Mutations in a nanobody designed against Nosema dynein light chain

The target is dynein light chain from Nosema: MSDAQSVKEDKKESKEEPKNDEPVIEFDKSKKFPEEIKEEVRKALLPMLSKPSPTTISKNLVSMLNKKFGNGWNVVTGGHFSGSFTYIEGFYTECKVKDLVISIFKIYIPQK

The starting nanobody, numbered sequentially along its chain, is: EVQLVESGGGLVQAGGSLRLSCVASGINSNIDMMAWYRQPPGNERDWVATIVGRLTSYADSVKGRFTVSRDNAKNTLYLQMNSLEPEDTATYYCWDIRRQIWGQGTLVTVSS

In silico complex, binder last:
Amino acid sequence: MSDAQSVKEDKKESKEEPKNDEPVIEFDKSKKFPEEIKEEVRKALLPMLSKPSPTTISKNLVSMLNKKFGNGWNVVTGGHFSGSFTYIEGFYTECKVKDLVISIFKIYIPQK
Amino acid sequence: EVQLVESGGGLVQAGGSLRLSCVASGINSNIDMMAWYRQPPGNERDWVATIVGRLTSYADSVKGRFTVSRDNAKNTLYLQMNSLEPEDTATYYCWDIRRQIWGQGTLVTVSS
Repeated sequence: MSDAQSVKEDKKESKEEPKNDEPVIEFDKSKKFPEEIKEEVRKALLPMLSKPSPTTISKNLVSMLNKKFGNGWNVVTGGHFSGSFTYIEGFYTECKVKDLVISIFKIYIPQK
Repeated sequence: EVQLVESGGGLVQAGGSLRLSCVASGINSNIDMMAWYRQPPGNERDWVATIVGRLTSYADSVKGRFTVSRDNAKNTLYLQMNSLEPEDTATYYCWDIRRQIWGQGTLVTVSS
């Protein structure tokens, strides 16, 4: 017999952690970045998070960004690092997902 | 050969509005990667907004009040400034990202 009469109880008081693998993608709110691009990054990132690879994430995000938004995109994915980047003002962001930090920024590439 | 000429500045009361223009002239004067900066009296030049193609990004201090836009047929960059505050008083410059050139600036004075 199915248990369809089970009330959906609020599990806030439960000690059991959900086995939910839904990743939380959080962009750094202090960084200025176009919202349309954040949306596309979320879409591209989500299918890679079941088996995350920093190299694959970086490569796939750069490919998508260059294709949709013009050349000059850079993506750095990993844990703890420090660095300084030149970028187009207003086109740098960071997001966090699981234990990864993903830095995303656009530069201008001069033509020869 | 490529020149940027800003206009539209002036004296305005707090709460008022102004629209600045930046006309680009010269052979191959593409304006798809442009920015607005401002220099308050006695201070450094501060970033205001960037437009790359259809994508825009804004400094926190102007977000929601200023809108950058472009009219490619007129080769003109615009900055619509609403709800002006005395702290917006500055010389406003357009910046061509591809060519790394500044306009001469237009003065905006916001009186309380």

All structures and binding outcomes here are computational predictions, and none has been measured.

The first variant, Y58L, shows far poorer predicted binding than the starting design. Binder Y58, in CDR2, only grazes target K32, yet with leucine the complex cannot be modelled reliably. So light a contact does not explain the loss.

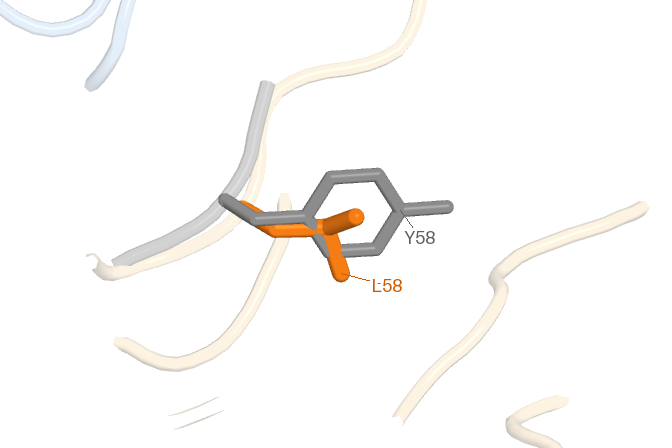
Y58L overlaid on the earlier pose, with the old side chain gray and the new one orange; target residues, blue in the close-ups, are too distant to appear here. Only one of the repeated predictions is pictured each time, with dashes for its possible hydrogen bonds; a bond that most other predictions lack is treated as absent in the text.

Predicted binding with N28I, in CDR1, worsens sharply. Binder N28 has no consistent contact with the target, and the variant yields no reliable pose, so the cause is unclear.

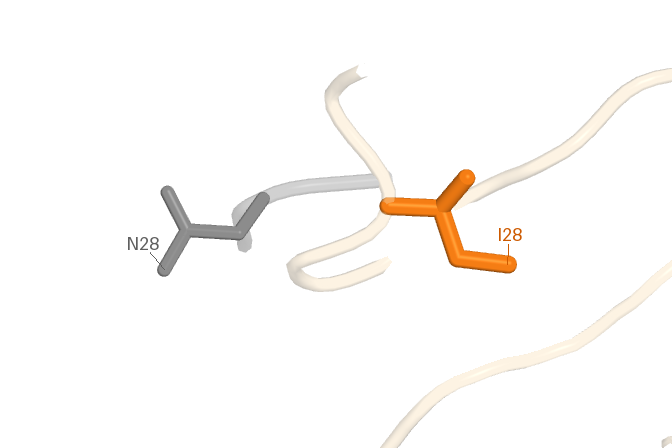
N28I overlaid on the earlier pose, with no target residue near enough to draw.

For Y58Q with R98W, the predicted verdict is weaker binding. Glutamine brushes target K32 as the tyrosine did. In CDR3, tryptophan extends the arginine's contact with target Y108 to I109, P110 and Q111. The broader contact brings no net gain, though either mutation could be responsible.

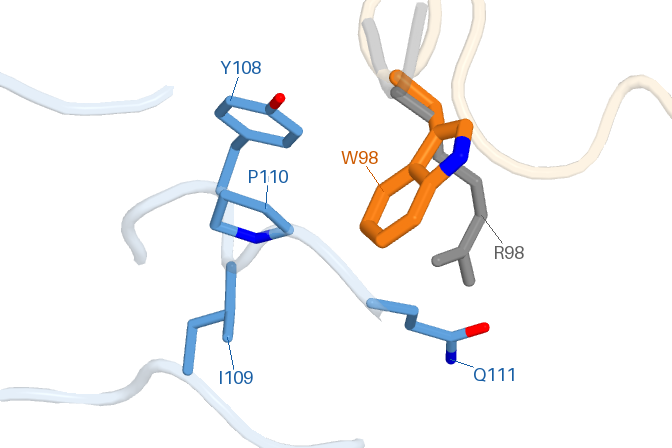
R98W with target Y108, I109, P110 and Q111.

The S57G variant shows much poorer predicted binding. Binder S57, in CDR2, rests against target loop residues P34 and G90 and hydrogen-bonds to the G90 backbone. Glycine has no side chain and makes the binder's backbone more flexible, which may explain why no dependable pose emerges.

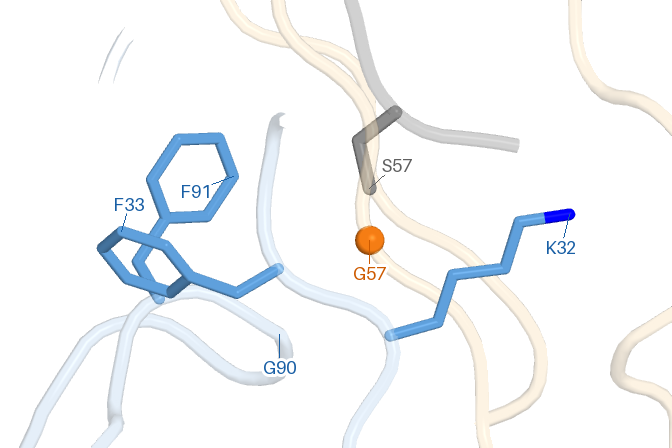
S57G with target K32, F33, G90 and F91.

Predicted binding with T50M and R98I falls steeply, again without a dependable pose. Binder T50, in CDR2, hydrogen-bonds to the backbone of target E89 and lies against F91. Methionine is longer and lacks a hydroxyl, so it may fit poorly, but its effect cannot be separated from the change beside target Y108.

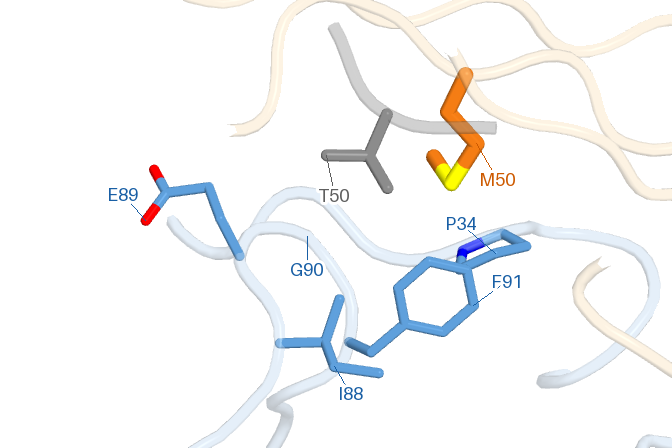
T50M with target P34, I88, E89, G90 and F91.

For G53D with R98T, the predicted verdict is improved binding. Position 53, in CDR2, has no consistent target contact before or after, and threonine lies against target Y108 as arginine did. The pair makes the binder more negative, which might suit nearby target K106, but the contacts single out neither mutation. Both are carried forward in the running best.

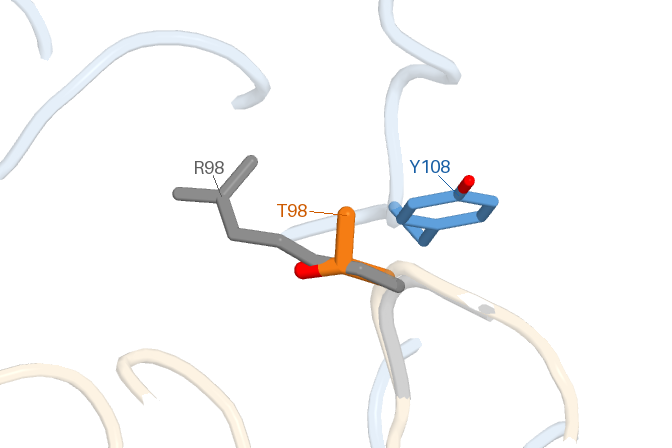
R98T beside target Y108.

The variant combining N28I and M33G shows better predicted binding and becomes the running best. In CDR1, binder M33 only skimmed target K106, and neither I28 nor G33 makes a lasting contact. The pose shifts, however: binder D53 forms a salt bridge with K106 on a target strand, while binder V52 reaches target I88 and binder S57 reaches target F91. Binder R54 loses its salt bridge to target E36, and S57 loses a hydrogen bond to the target F33 backbone. Removing methionine may make room for this arrangement. N28I fared badly alone, but in a different background, so the gain can be assigned only to the pair.

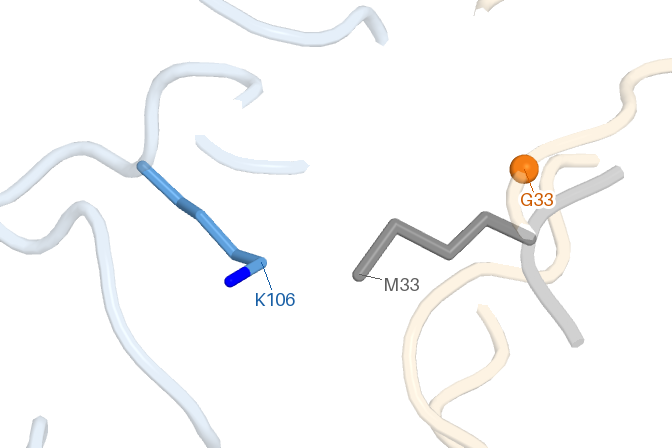
M33G beside target K106.

Predicted binding with S57Q and T98I worsens greatly. Glutamine spreads onto target K32 and F33, exchanging the hydrogen bond to the G90 backbone for one to the F33 backbone. Isoleucine adds contact with target P110 but lacks the hydrogen bond that T98 makes to target Y108 in the running best. Either change could outweigh the added surface.

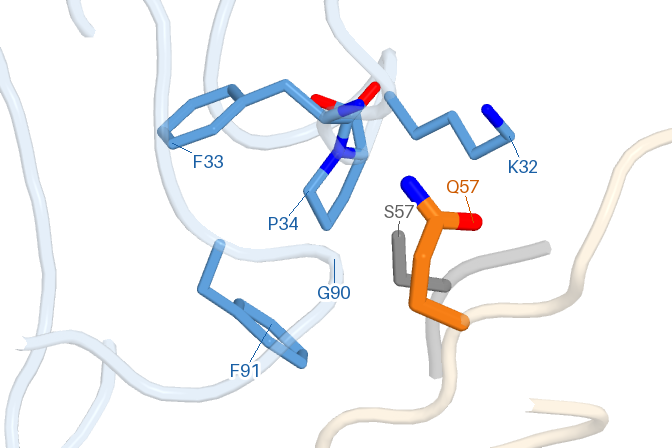
S57Q with target K32, F33, P34, G90 and F91.

For D53R with T98R, the predicted verdict is far weaker binding. Binder R98 keeps a hydrogen bond to target Y108 and also reaches P110. Binder R53 loses the salt bridge to target K106 and only brushes G70 and Q111, making the charge reversal the likelier cause.

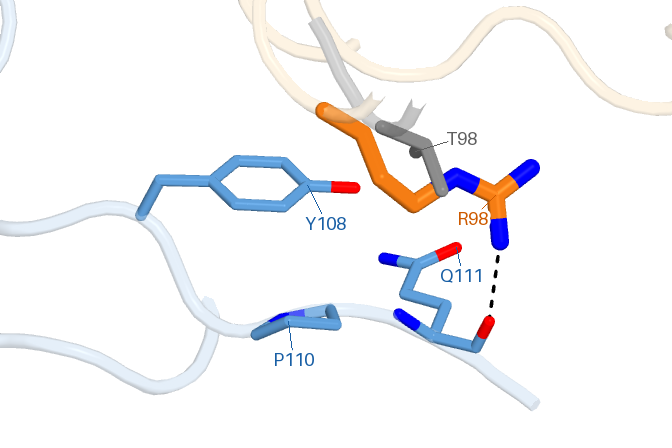
T98R with target Y108, P110 and Q111.

The variant with D53R alone also shows far poorer predicted binding, so this mutation is sufficient for a large loss. Arginine finds no stable partner, and binder S57 loses contact with target F91. Binder R54 regains its salt bridge to target E36 without making up the difference. The position appears to favor a negative charge opposite target K106.

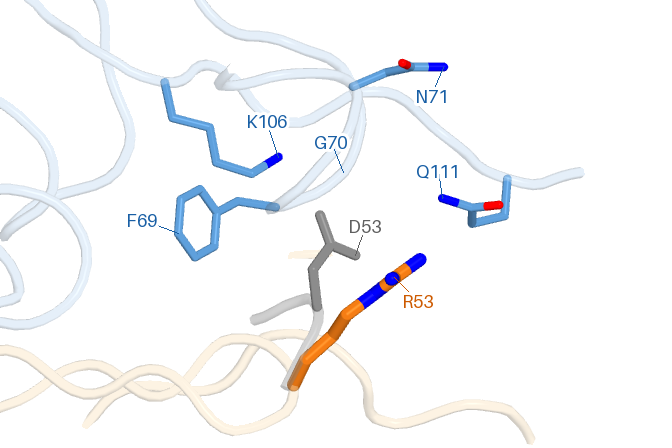
D53R with target F69, G70, N71, K106 and Q111.

Predicted binding with L55R and S57R drops sharply, and no reliable pose is found. Binder L55, in CDR2, sits against a hydrophobic patch formed by target helix residues I37 and F69 and loop residue F91, and also touches K106. Long, positively charged side chains probably suit neither this patch nor the serine's site at target G90.

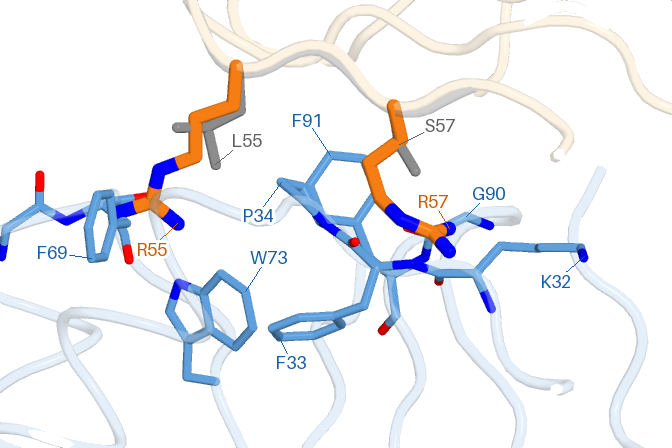
L55R and S57R overlaid on the earlier pose, with target residues including P34, F69, G90 and F91.

For T56G with S57G, the predicted verdict is much weaker binding. Binder T56 was only lightly engaged, but G57 gives up the hydrogen bond to target G90 and most of the serine's packing. The pose shifts: binder L55 leaves target F91 for P34 and E36, and the salt bridge from binder D53 to target K106 breaks. Adjacent glycines may leave CDR2 too flexible.

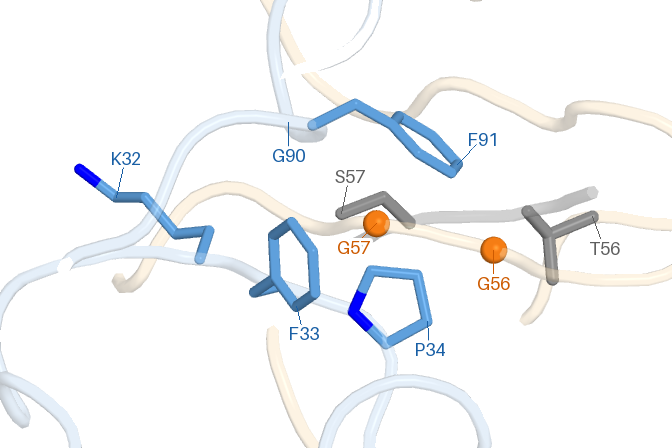
T56G and S57G with target K32, F33, P34, G90 and F91.

The variant with L55I and Y58L shows poorer predicted binding. Isoleucine retains target I37, F69 and F91 but trades K106 for P34, while binder L58 loses the faint contact with target K32. Since Y58L was unfavorable alone in the starting design, the loss need not come from isoleucine.

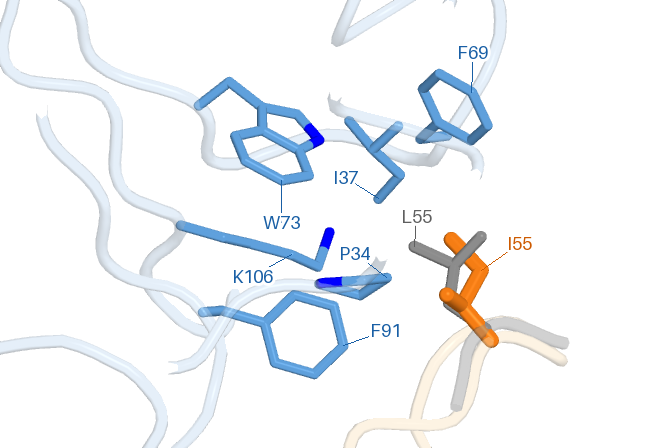
L55I with target P34, I37, F69, W73, F91 and K106.

Predicted binding with T98G improves, and the mutation joins the running best. Glycine gives up the threonine's hydrogen bond and packing with target Y108, while binder D32, in CDR1, now lies against that tyrosine. Removing the side chain seems to let Y108 settle against CDR1, and shows that the threonine's hydrogen bond is dispensable.

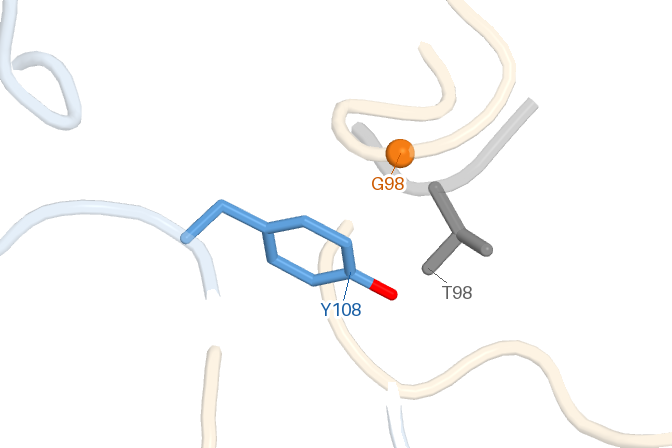
T98G beside target Y108.

For N30G with D53R, the predicted verdict is weaker binding. Position 30, in CDR1, has no regular target contact in either form. Binder R53 again forfeits the salt bridge to target K106, and binder V52 loses target F91 and K106. A new salt bridge from binder K63 to target E35 does not compensate. The result agrees with the earlier charge reversals at position 53.

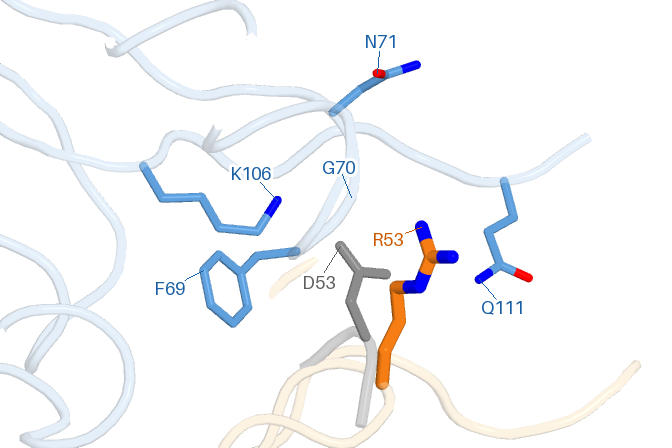
D53R with target F69, G70, N71, K106 and Q111.

The variant with V52F and S57V shows far poorer predicted binding. Phenylalanine keeps the valine's contacts with target I88, F91 and K106 and adds Y108. Binder V57 extends to target K32 and F33 but loses the hydrogen bond to G90. Binder D53 parts from target K106, binder L55 from target F69, and binder D32 from target Q111, suggesting that the added bulk displaces neighboring side chains.

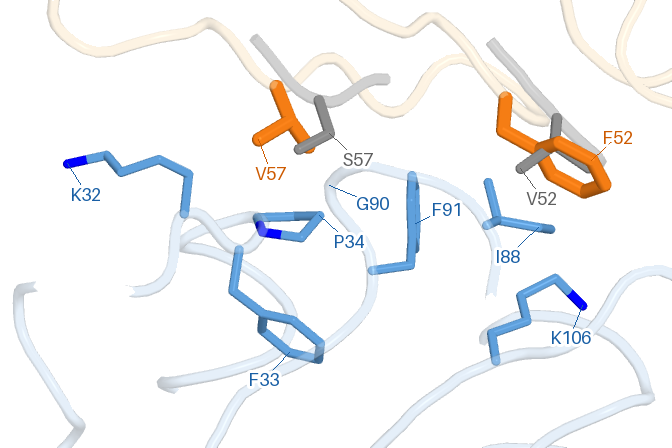
V52F and S57V with target K32, F33, P34, I88, G90, F91 and K106.

Predicted binding with L55Y and S57M worsens greatly. Tyrosine hydrogen-bonds to target E36 and reaches P34 but leaves F69 and K106. Methionine covers more of the target than serine, without the hydrogen bond to G90. Binder T50 loses target F91, and binder V52 and D53 both lose target K106. Larger residues again appear to disturb the fit of CDR2.

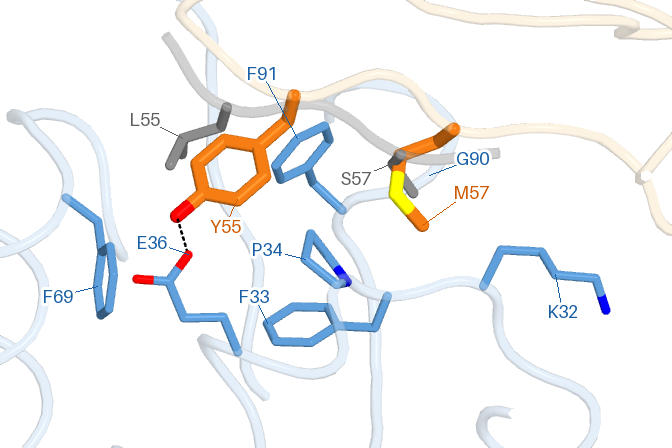
L55Y and S57M with target K32, F33, P34, E36, F69, G90 and F91.

The best design overall carries N28I, M33G, G53D and R98G, the last reached by way of threonine. Its interface is modelled with confidence, and its predicted binding is far better than that of the starting design.

Its sequence is: EVQLVESGGGLVQAGGSLRLSCVASGIISNIDGMAWYRQPPGNERDWVATIVDRLTSYADSVKGRFTVSRDNAKNTLYLQMNSLEPEDTATYYCWDIGRQIWGQGTLVTVSS

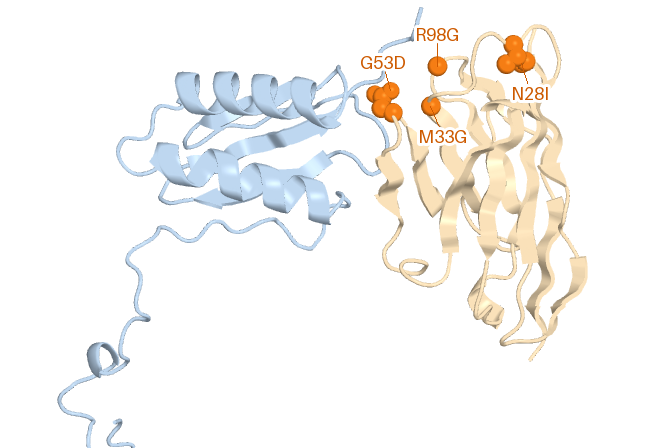
The final complex, with the target pale blue, the binder pale orange and side chains that differ from the start as orange spheres.

Against this target, the predictions favor a compact CDR2 fitted around target F91. Moderately sized hydrophobic side chains, binder V52 and L55, cover that residue along with target I37, F69 and I88. Small hydroxyl-bearing residues, binder T50 and S57, hydrogen-bond to the target backbone at E89 and G90, and every variant that replaces either is predicted to bind far worse. Acidic residues meet the target's lysines, with binder D53 at K106 and framework D60 at K32. Framework W47 lies across target K32, E89 and G90, although neither it nor D60 is tested by mutation.

Near target Y108, the predictions favor leaving room: glycine at binder position 98, and possibly at 33, with binder D32 and I97 contacting the tyrosine. They disfavor arginine at binder position 53, glycine at 57 and leucine at 58, as well as the tested combinations that enlarge positions 50, 52, 55 or 57, even where the larger side chains touch more of the target.